Client: How does a nanobody grip a largely helical patch where alanines and leucines lie next to aspartates? It has to cover nonpolar surface while accommodating charges that prefer water. My target is a DUF1659 domain-containing protein from Desulfosporosinus.

Target sequence: MSVQSIPLNSALVVVYQAGLTALGAPIKKQKSLNYLRFDASDQALHDAAHTLFGLSQNPVVEVLNRKTFELIEE

Starting nanobody: QVQLQESGGGLVQAGGSLRLSCAASGSDVSDKAMGWYRQAPGKQREFVAISSGDVIIYAGSVKGRFTISRDNAKNTVYLQMNSLEPEDTAVYYCNVYRGGRNYWGQGTQVTVSA

Predicted structure:
Amino acid sequence: MSVQSIPLNSALVVVYQAGLTALGAPIKKQKSLNYLRFDASDQALHDAAHTLFGLSQNPVVEVLNRKTFELIEE
Amino acid sequence: QVQLQESGGGLVQAGGSLRLSCAASGSDVSDKAMGWYRQAPGKQREFVAISSGDVIIYAGSVKGRFTISRDNAKNTVYLQMNSLEPEDTAVYYCNVYRGGRNYWGQGTQVTVSA
Repeated sequence: MSVQSIPLNSALVVVYQAGLTALGAPIKKQKSLNYLRFDASDQALHDAAHTLFGLSQNPVVEVLNRKTFELIEE
Repeated sequence: QVQLQESGGGLVQAGGSLRLSCAASGSDVSDKAMGWYRQAPGKQREFVAISSGDVIIYAGSVKGRFTISRDNAKNTVYLQMNSLEPEDTAVYYCNVYRGGRNYWGQGTQVTVSA
């Protein structure tokens, strides 16, 4: 018996600075776009994130490619 | 260095359709992320649709009604807008992400009457 991982999808996660606390520390938040095709390229996702945030007043801090797998027993 | 020109906006009754075009000049954009945004009066500009390689993303409010597509031979991106509602009234802006920068068109007005 062996376990296989089955690719399901990707999520584009954009971490951005949403403001400052009263003491001046950055507030980070995320926007996620889920259920994208699993084999979406890193370049396509990166560029999509910067397009999405192209006029945002909230600077992009990180762009993450989050992949989801189903683990199954054969 | 890249210039974007939107066209195809206008006045349409609710339930109608429009097709917006965004022609790029000055650089080939066929492999670049391009998108559509809109700004309704008194509101912030919001994303509508993005095409980046094999990734296509829609805002939830337009999914199923709007379709982004490309014609690389014409260096042009389109937004087909079906089942238009008065809430879709806005100035629609095209953009491209290229060389670490976003470039924007001047926008085209879409007005949907009840």

Consultant: Every structure and binding effect here is computed rather than measured. Numbering is sequential along each chain, without an antibody scheme.

The binder's CDR2, including Ile50, Ser52 and Val55, covers the target helix around Ala44, Ala48 and Thr51. In CDR3, Tyr97 and Asn102 meet the target's His50. The framework contributes too: Tyr37 hydrogen-bonds to the target backbone, Phe47 rests on target Leu52, and Arg45 and Trp104 touch target Leu55. Each round is compared with the parent sequence, meaning the best design so far.

Client: What does S52T do in the binder's CDR2?

Consultant: The modelled interaction gets weaker. Ser52 hydrogen-bonds to the backbone of target Ala44 and nestles against that residue and Ala48. Threonine keeps a hydroxyl but adds a methyl, which may crowd the spot. The variant has no reliable pose to confirm this.

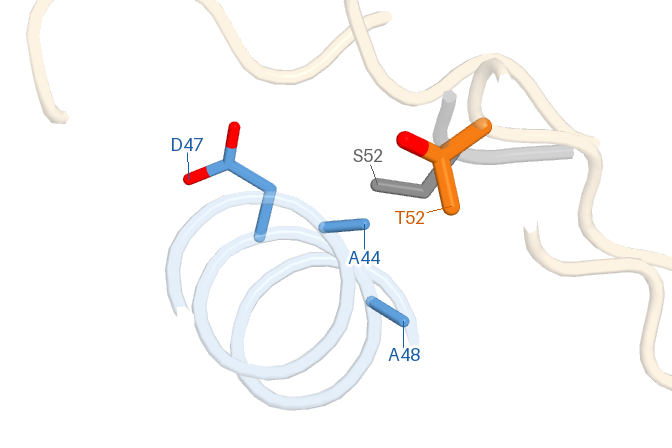
S52T near target Ala44 and Ala48, with the old side chain gray, the new one orange and target residues blue. The close-ups each come from a single predicted structure, whose polar contacts are dashed; the text goes by what most predictions agree on, which may be fewer bonds.

Client: And S52L?

Consultant: It is predicted to destabilize the complex greatly. Its placement is uncertain, but leucine cannot make serine's side-chain hydrogen bond and probably needs more room than the helix leaves. Ser52 stays.

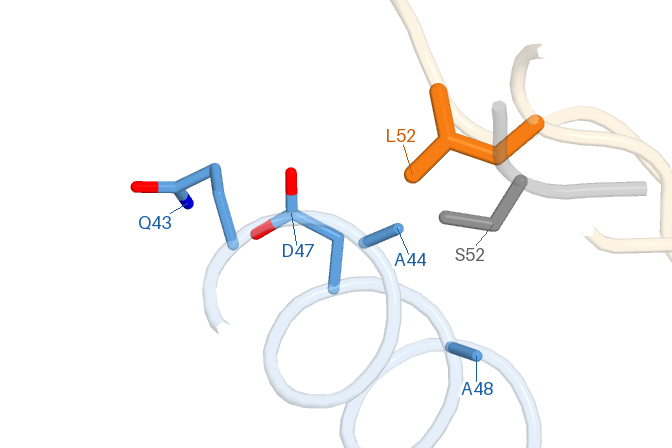
S52L beside target Gln43, Ala44, Asp47 and Ala48.

Client: What about Y97P in CDR3?

Consultant: The modelled interaction becomes much weaker. Tyr97 lies against target Asp47 and His50. Proline has little reach and constrains the backbone, either of which could matter, though no dependable pose emerges.

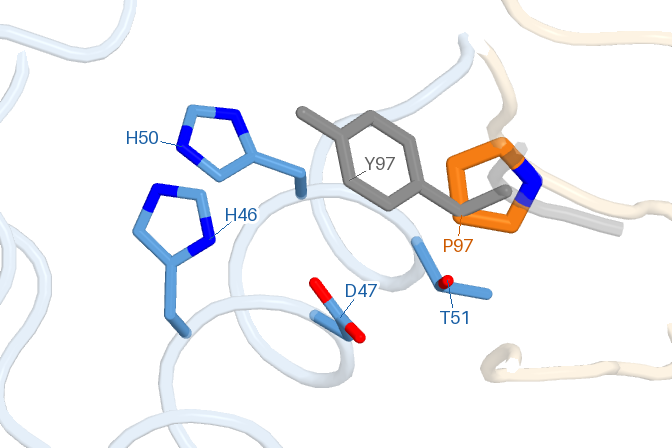
Y97P with target Asp47, His50 and their neighbors.

Client: How does Y97N fare?

Consultant: This mutation is predicted to destabilize the complex. Asparagine is short and polar, so it likely cannot replace the broad surface of the tyrosine ring. Its own contacts are unresolved.

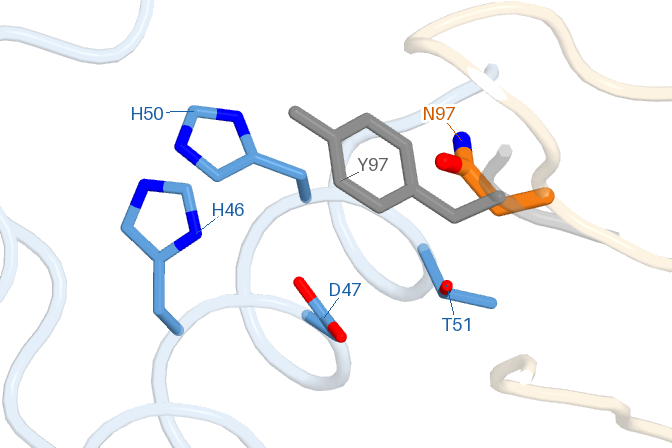
Y97N near target His46, Asp47, His50 and Thr51.

Client: Back in CDR2, what happens with D54L?

Consultant: The modelled interaction gets stronger, and D54L enters the parent sequence. The binder's Asp54 touches target Arg37 but also sits near Asp39, another negative charge. Leucine lies against target Arg37, Asp39 and Ala40, while binder Val55 gives up its contact with Ala40. Relief of repulsion and added packing plausibly both help.

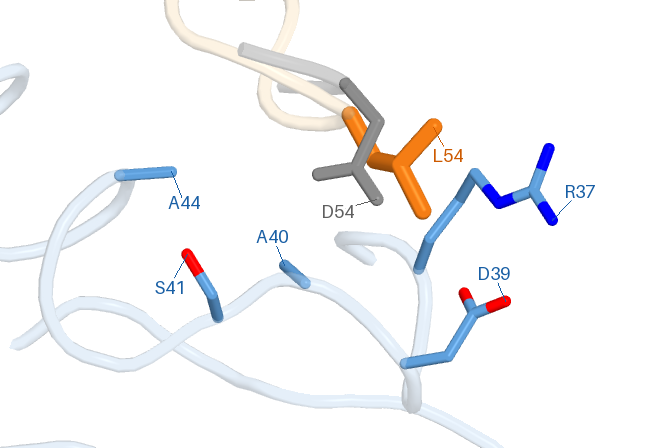
D54L beside target Arg37, Asp39 and Ala40.

Client: With that carried forward, what does A33R do in CDR1?

Consultant: A large destabilization is predicted. The binder's Ala33 touches target Asp47, so a salt bridge looks possible on paper, yet the arginine variant cannot be placed with confidence. A space that suits a methyl group may simply be too tight for it.

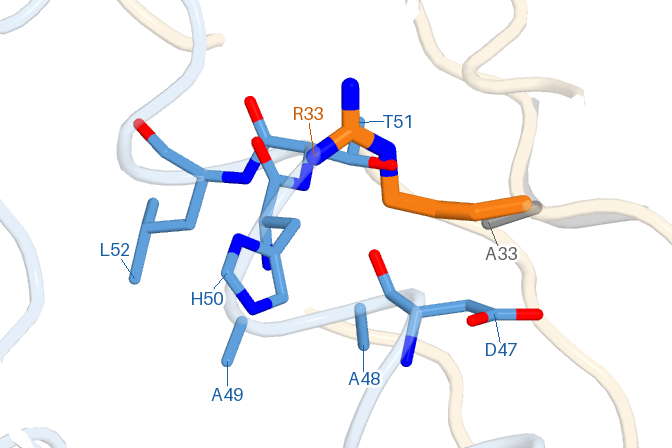
The A33R variant laid onto the earlier design's pose, near target Asp47, Ala48 and Thr51.

Client: And arginine elsewhere, as in Y97R?

Consultant: The modelled interaction is about unchanged, so the parent sequence keeps tyrosine. Arg97 still touches target His50 but leaves Asp47. Two hydrogen bonds to the target backbone also go, from binder Tyr37 to Leu52 and from binder Asn102 to His50. The contacts don't explain why these losses cost so little.

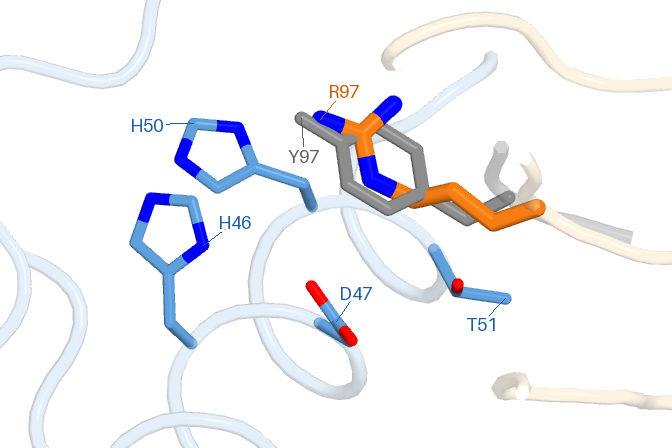
Y97R alongside target Asp47 and His50.

Client: What comes of Y97V?

Consultant: Valine is predicted to destabilize the complex severely. There is no trustworthy pose, but a short side chain branched next to the backbone may fail to reach target His50 as tyrosine and arginine do.

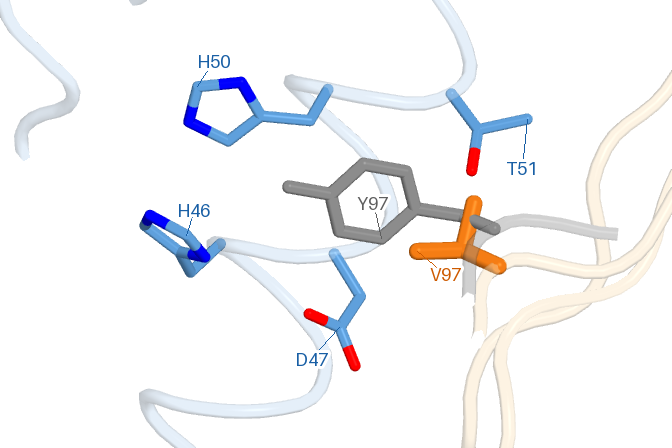
Y97V with target His46, Asp47, His50 and Thr51.

Client: What does the round with I50F show?

Consultant: A far weaker modelled interaction. The binder's Ile50 fits against target Ala48, Thr51 and Leu52. Phenylalanine is also hydrophobic, but its larger, rigid ring may hold the surfaces apart. That is an inference, since its binding geometry is uncertain.

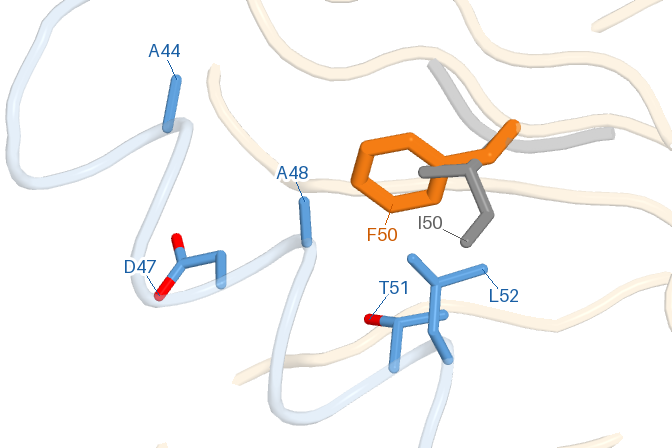
I50F near target Ala48, Thr51 and Leu52.

Client: How about L54P?

Consultant: The modelled interaction weakens, and Leu54 stays. Proline retains the contact with target Ala40 but loses Arg37 and Asp39. Being uncharged therefore seems to be only part of leucine's advantage, with its reach across the target loop also counting.

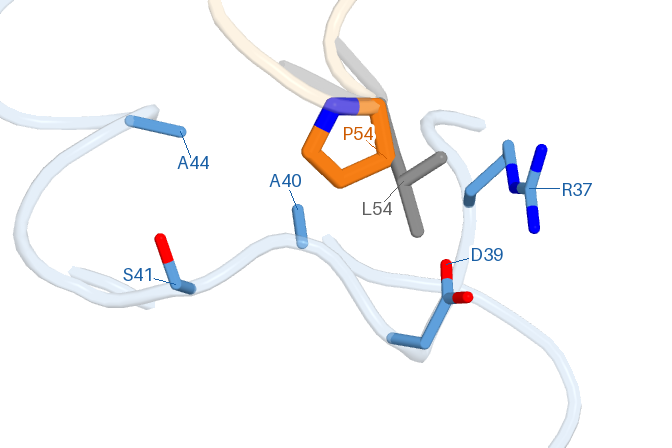
L54P next to target Arg37, Asp39 and Ala40.

Client: In CDR3 again, what does N102L do?

Consultant: It is predicted to stabilize the complex and joins D54L in the parent sequence. Asparagine's hydrogen bond to the backbone of target His50 gives way to leucine contacts with target Thr51 and Gly54. A polar group must shed water to form such a bond, so burying nonpolar surface may be the better bargain here.

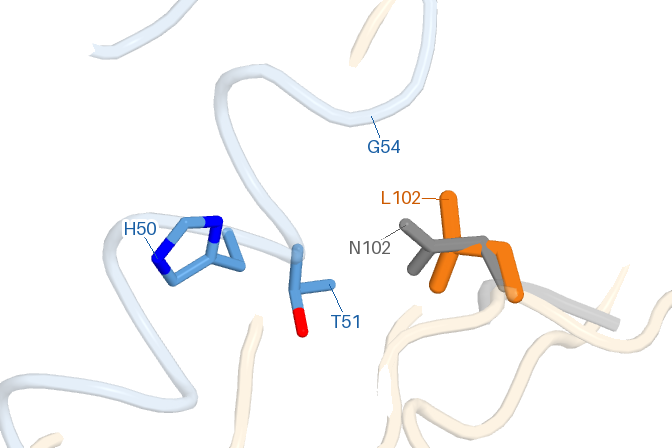
N102L beside target His50, Thr51 and Gly54.

Client: And I50V?

Consultant: The modelled interaction grows stronger, so this mutation is carried forward too. Valine, one carbon smaller, keeps target Ala48 and Thr51 but lets go of Leu52. Meanwhile binder Tyr37 gains a hydrogen bond to the backbone of target Gly54. Trimming one side chain may let its neighbors settle more closely.

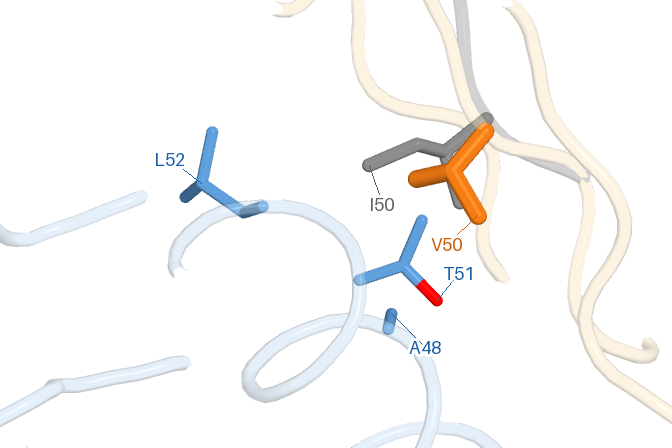
I50V with target Ala48, Thr51 and Leu52.

Client: On that parent sequence, what is the effect of Y97L?

Consultant: Predicted stability is essentially level, and Tyr97 is retained. Leucine touches target Asp47 and His50 just as tyrosine does. This suggests that enough reach and packing surface matter more here than an aromatic ring or a hydroxyl.

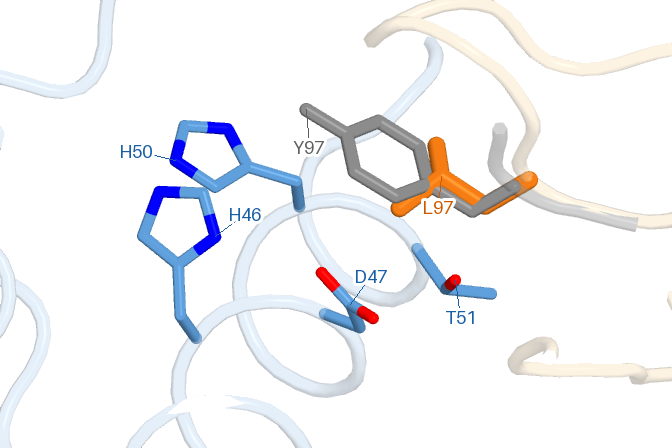
Y97L near target Asp47 and His50.

Client: What about Y97D?

Consultant: That makes the modelled interaction much weaker. The packing against target Asp47 and His50 disappears, and the new carboxylate sits close to that of Asp47. Charge repulsion probably compounds the loss of contact.

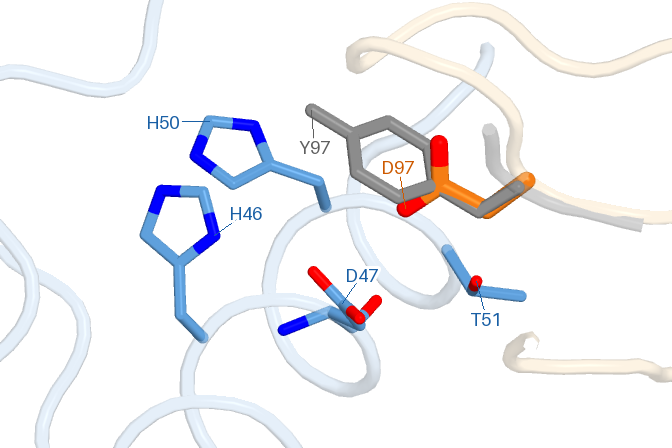
Y97D beside target His46, Asp47, His50 and Thr51.

Client: How does S52N turn out?

Consultant: It is predicted to destabilize the complex sharply. Asparagine can form hydrogen bonds, but its amide may not fit where serine's hydroxyl meets target Ala44. As with threonine and leucine, no reliable pose emerges, and extra bulk is what all three share.

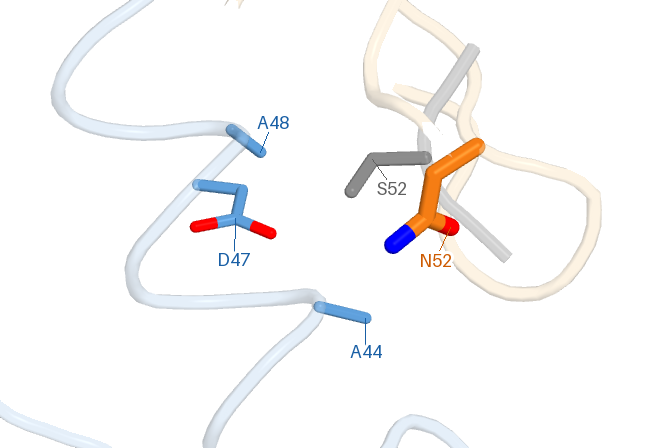
S52N with target Ala44, Asp47 and Ala48.

Client: What follows from L102T?

Consultant: A weaker modelled interaction. Leu102 covers target Thr51 and Gly54, whereas threonine only grazes the glycine. Like asparagine, it seems to offer too little nonpolar surface for this patch.

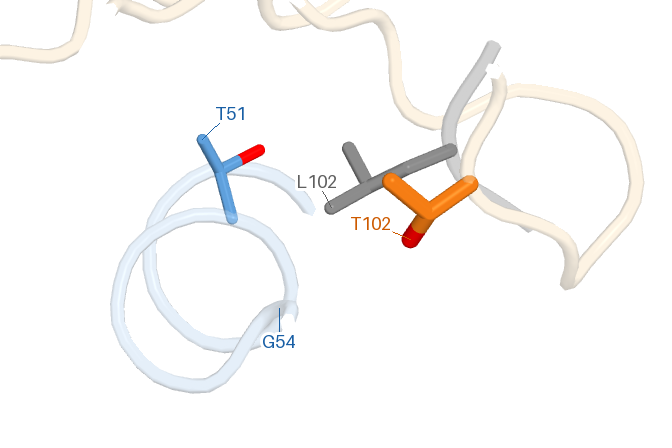
L102T next to target Thr51 and Gly54.

Client: And G53W in CDR2?

Consultant: Tryptophan is predicted to destabilize the complex. It rests on target Ala44, which glycine hardly reaches, but the neighboring binder Leu54 loses target Ala40. The new contact may come at the price of a loop shape that glycine permits.

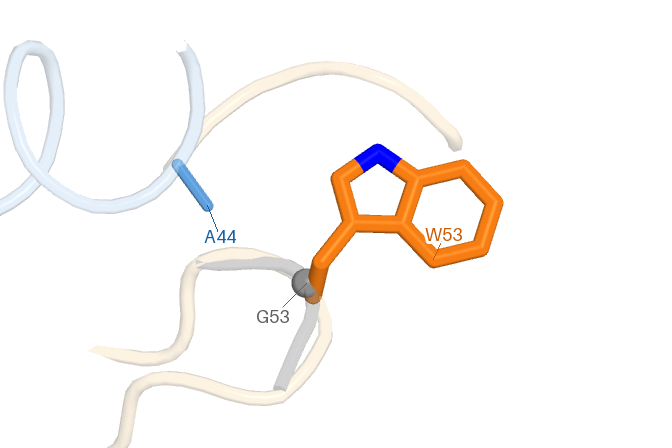
G53W beside target Ala44.

Client: What does V55L do in the same loop?

Consultant: The modelled interaction gets far weaker. Binder Val55 sits against target Ala44, Leu45 and Ala48; leucine keeps Leu45 and reaches Leu36 but leaves both alanines. Elsewhere, binder Val50 loses target Ala48, binder Leu54 loses target Asp39, and binder Tyr37 loses its hydrogen bond to target Gly54. The longer side chain appears to shift the wider interface.

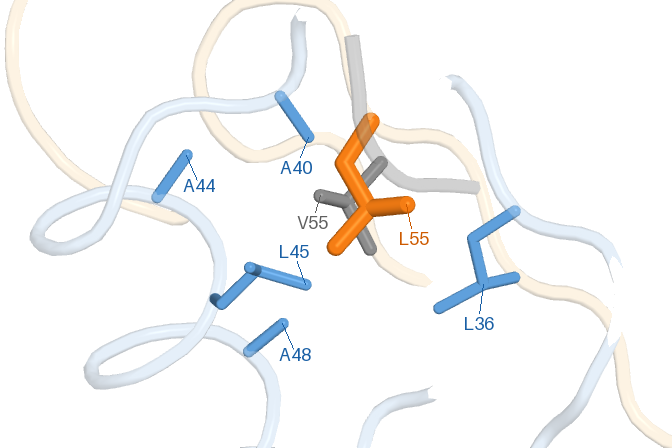
V55L among target Leu36, Ala44, Leu45 and Ala48.

Client: How does V50S fare?

Consultant: It is predicted to destabilize the complex, so Val50 stays. Serine touches target Thr51 but no longer Ala48. Taken with isoleucine and phenylalanine, this suggests a position that wants a compact side chain with enough hydrocarbon to span both residues.

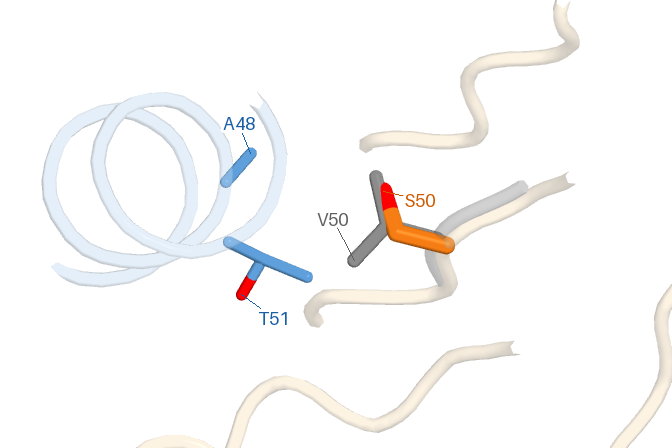
V50S near target Ala48 and Thr51.

Client: Which design comes out best overall?

Consultant: The one carrying I50V, D54L and N102L. Its modelled interaction is far stronger than the starting nanobody's, and its interface is predicted with confidence.

Final sequence: QVQLQESGGGLVQAGGSLRLSCAASGSDVSDKAMGWYRQAPGKQREFVAVSSGLVIIYAGSVKGRFTISRDNAKNTVYLQMNSLEPEDTAVYYCNVYRGGRLYWGQGTQVTVSA

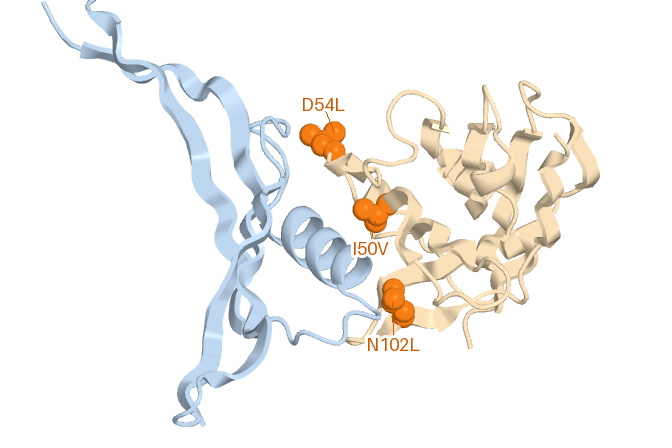
The whole final complex, with the target pale blue, the binder pale orange and side chains that differ from the start as orange spheres.

Client: So what does this target want from a binder?

Consultant: The predictions favor small side chains against the helix and leucines at either end of it. On the binder, that means Ala33 by target Asp47, Ser52 bonding to the backbone of target Ala44, and valines at 50 and 55 around target Ala48, with glycine kept at 53. Binder Leu54 covers the target loop at Arg37, Asp39 and Ala40, while Leu102 covers target Thr51 and Gly54. Position 97 appears to need a sizable side chain that reaches target His50: tyrosine, with leucine or arginine about equal.

The framework's Tyr37, Arg45, Phe47 and Trp104, along with Ile57 in CDR2, complete the modelled interface, though no round tests them directly.

The predictions disfavor aspartate at binder positions 54 and 97, next to the target's own aspartates, and extra bulk at 33, 50, 52, 53 or 55. They also discourage giving up packing through serine at 50, proline at 54, short side chains at 97 or small polar ones at 102.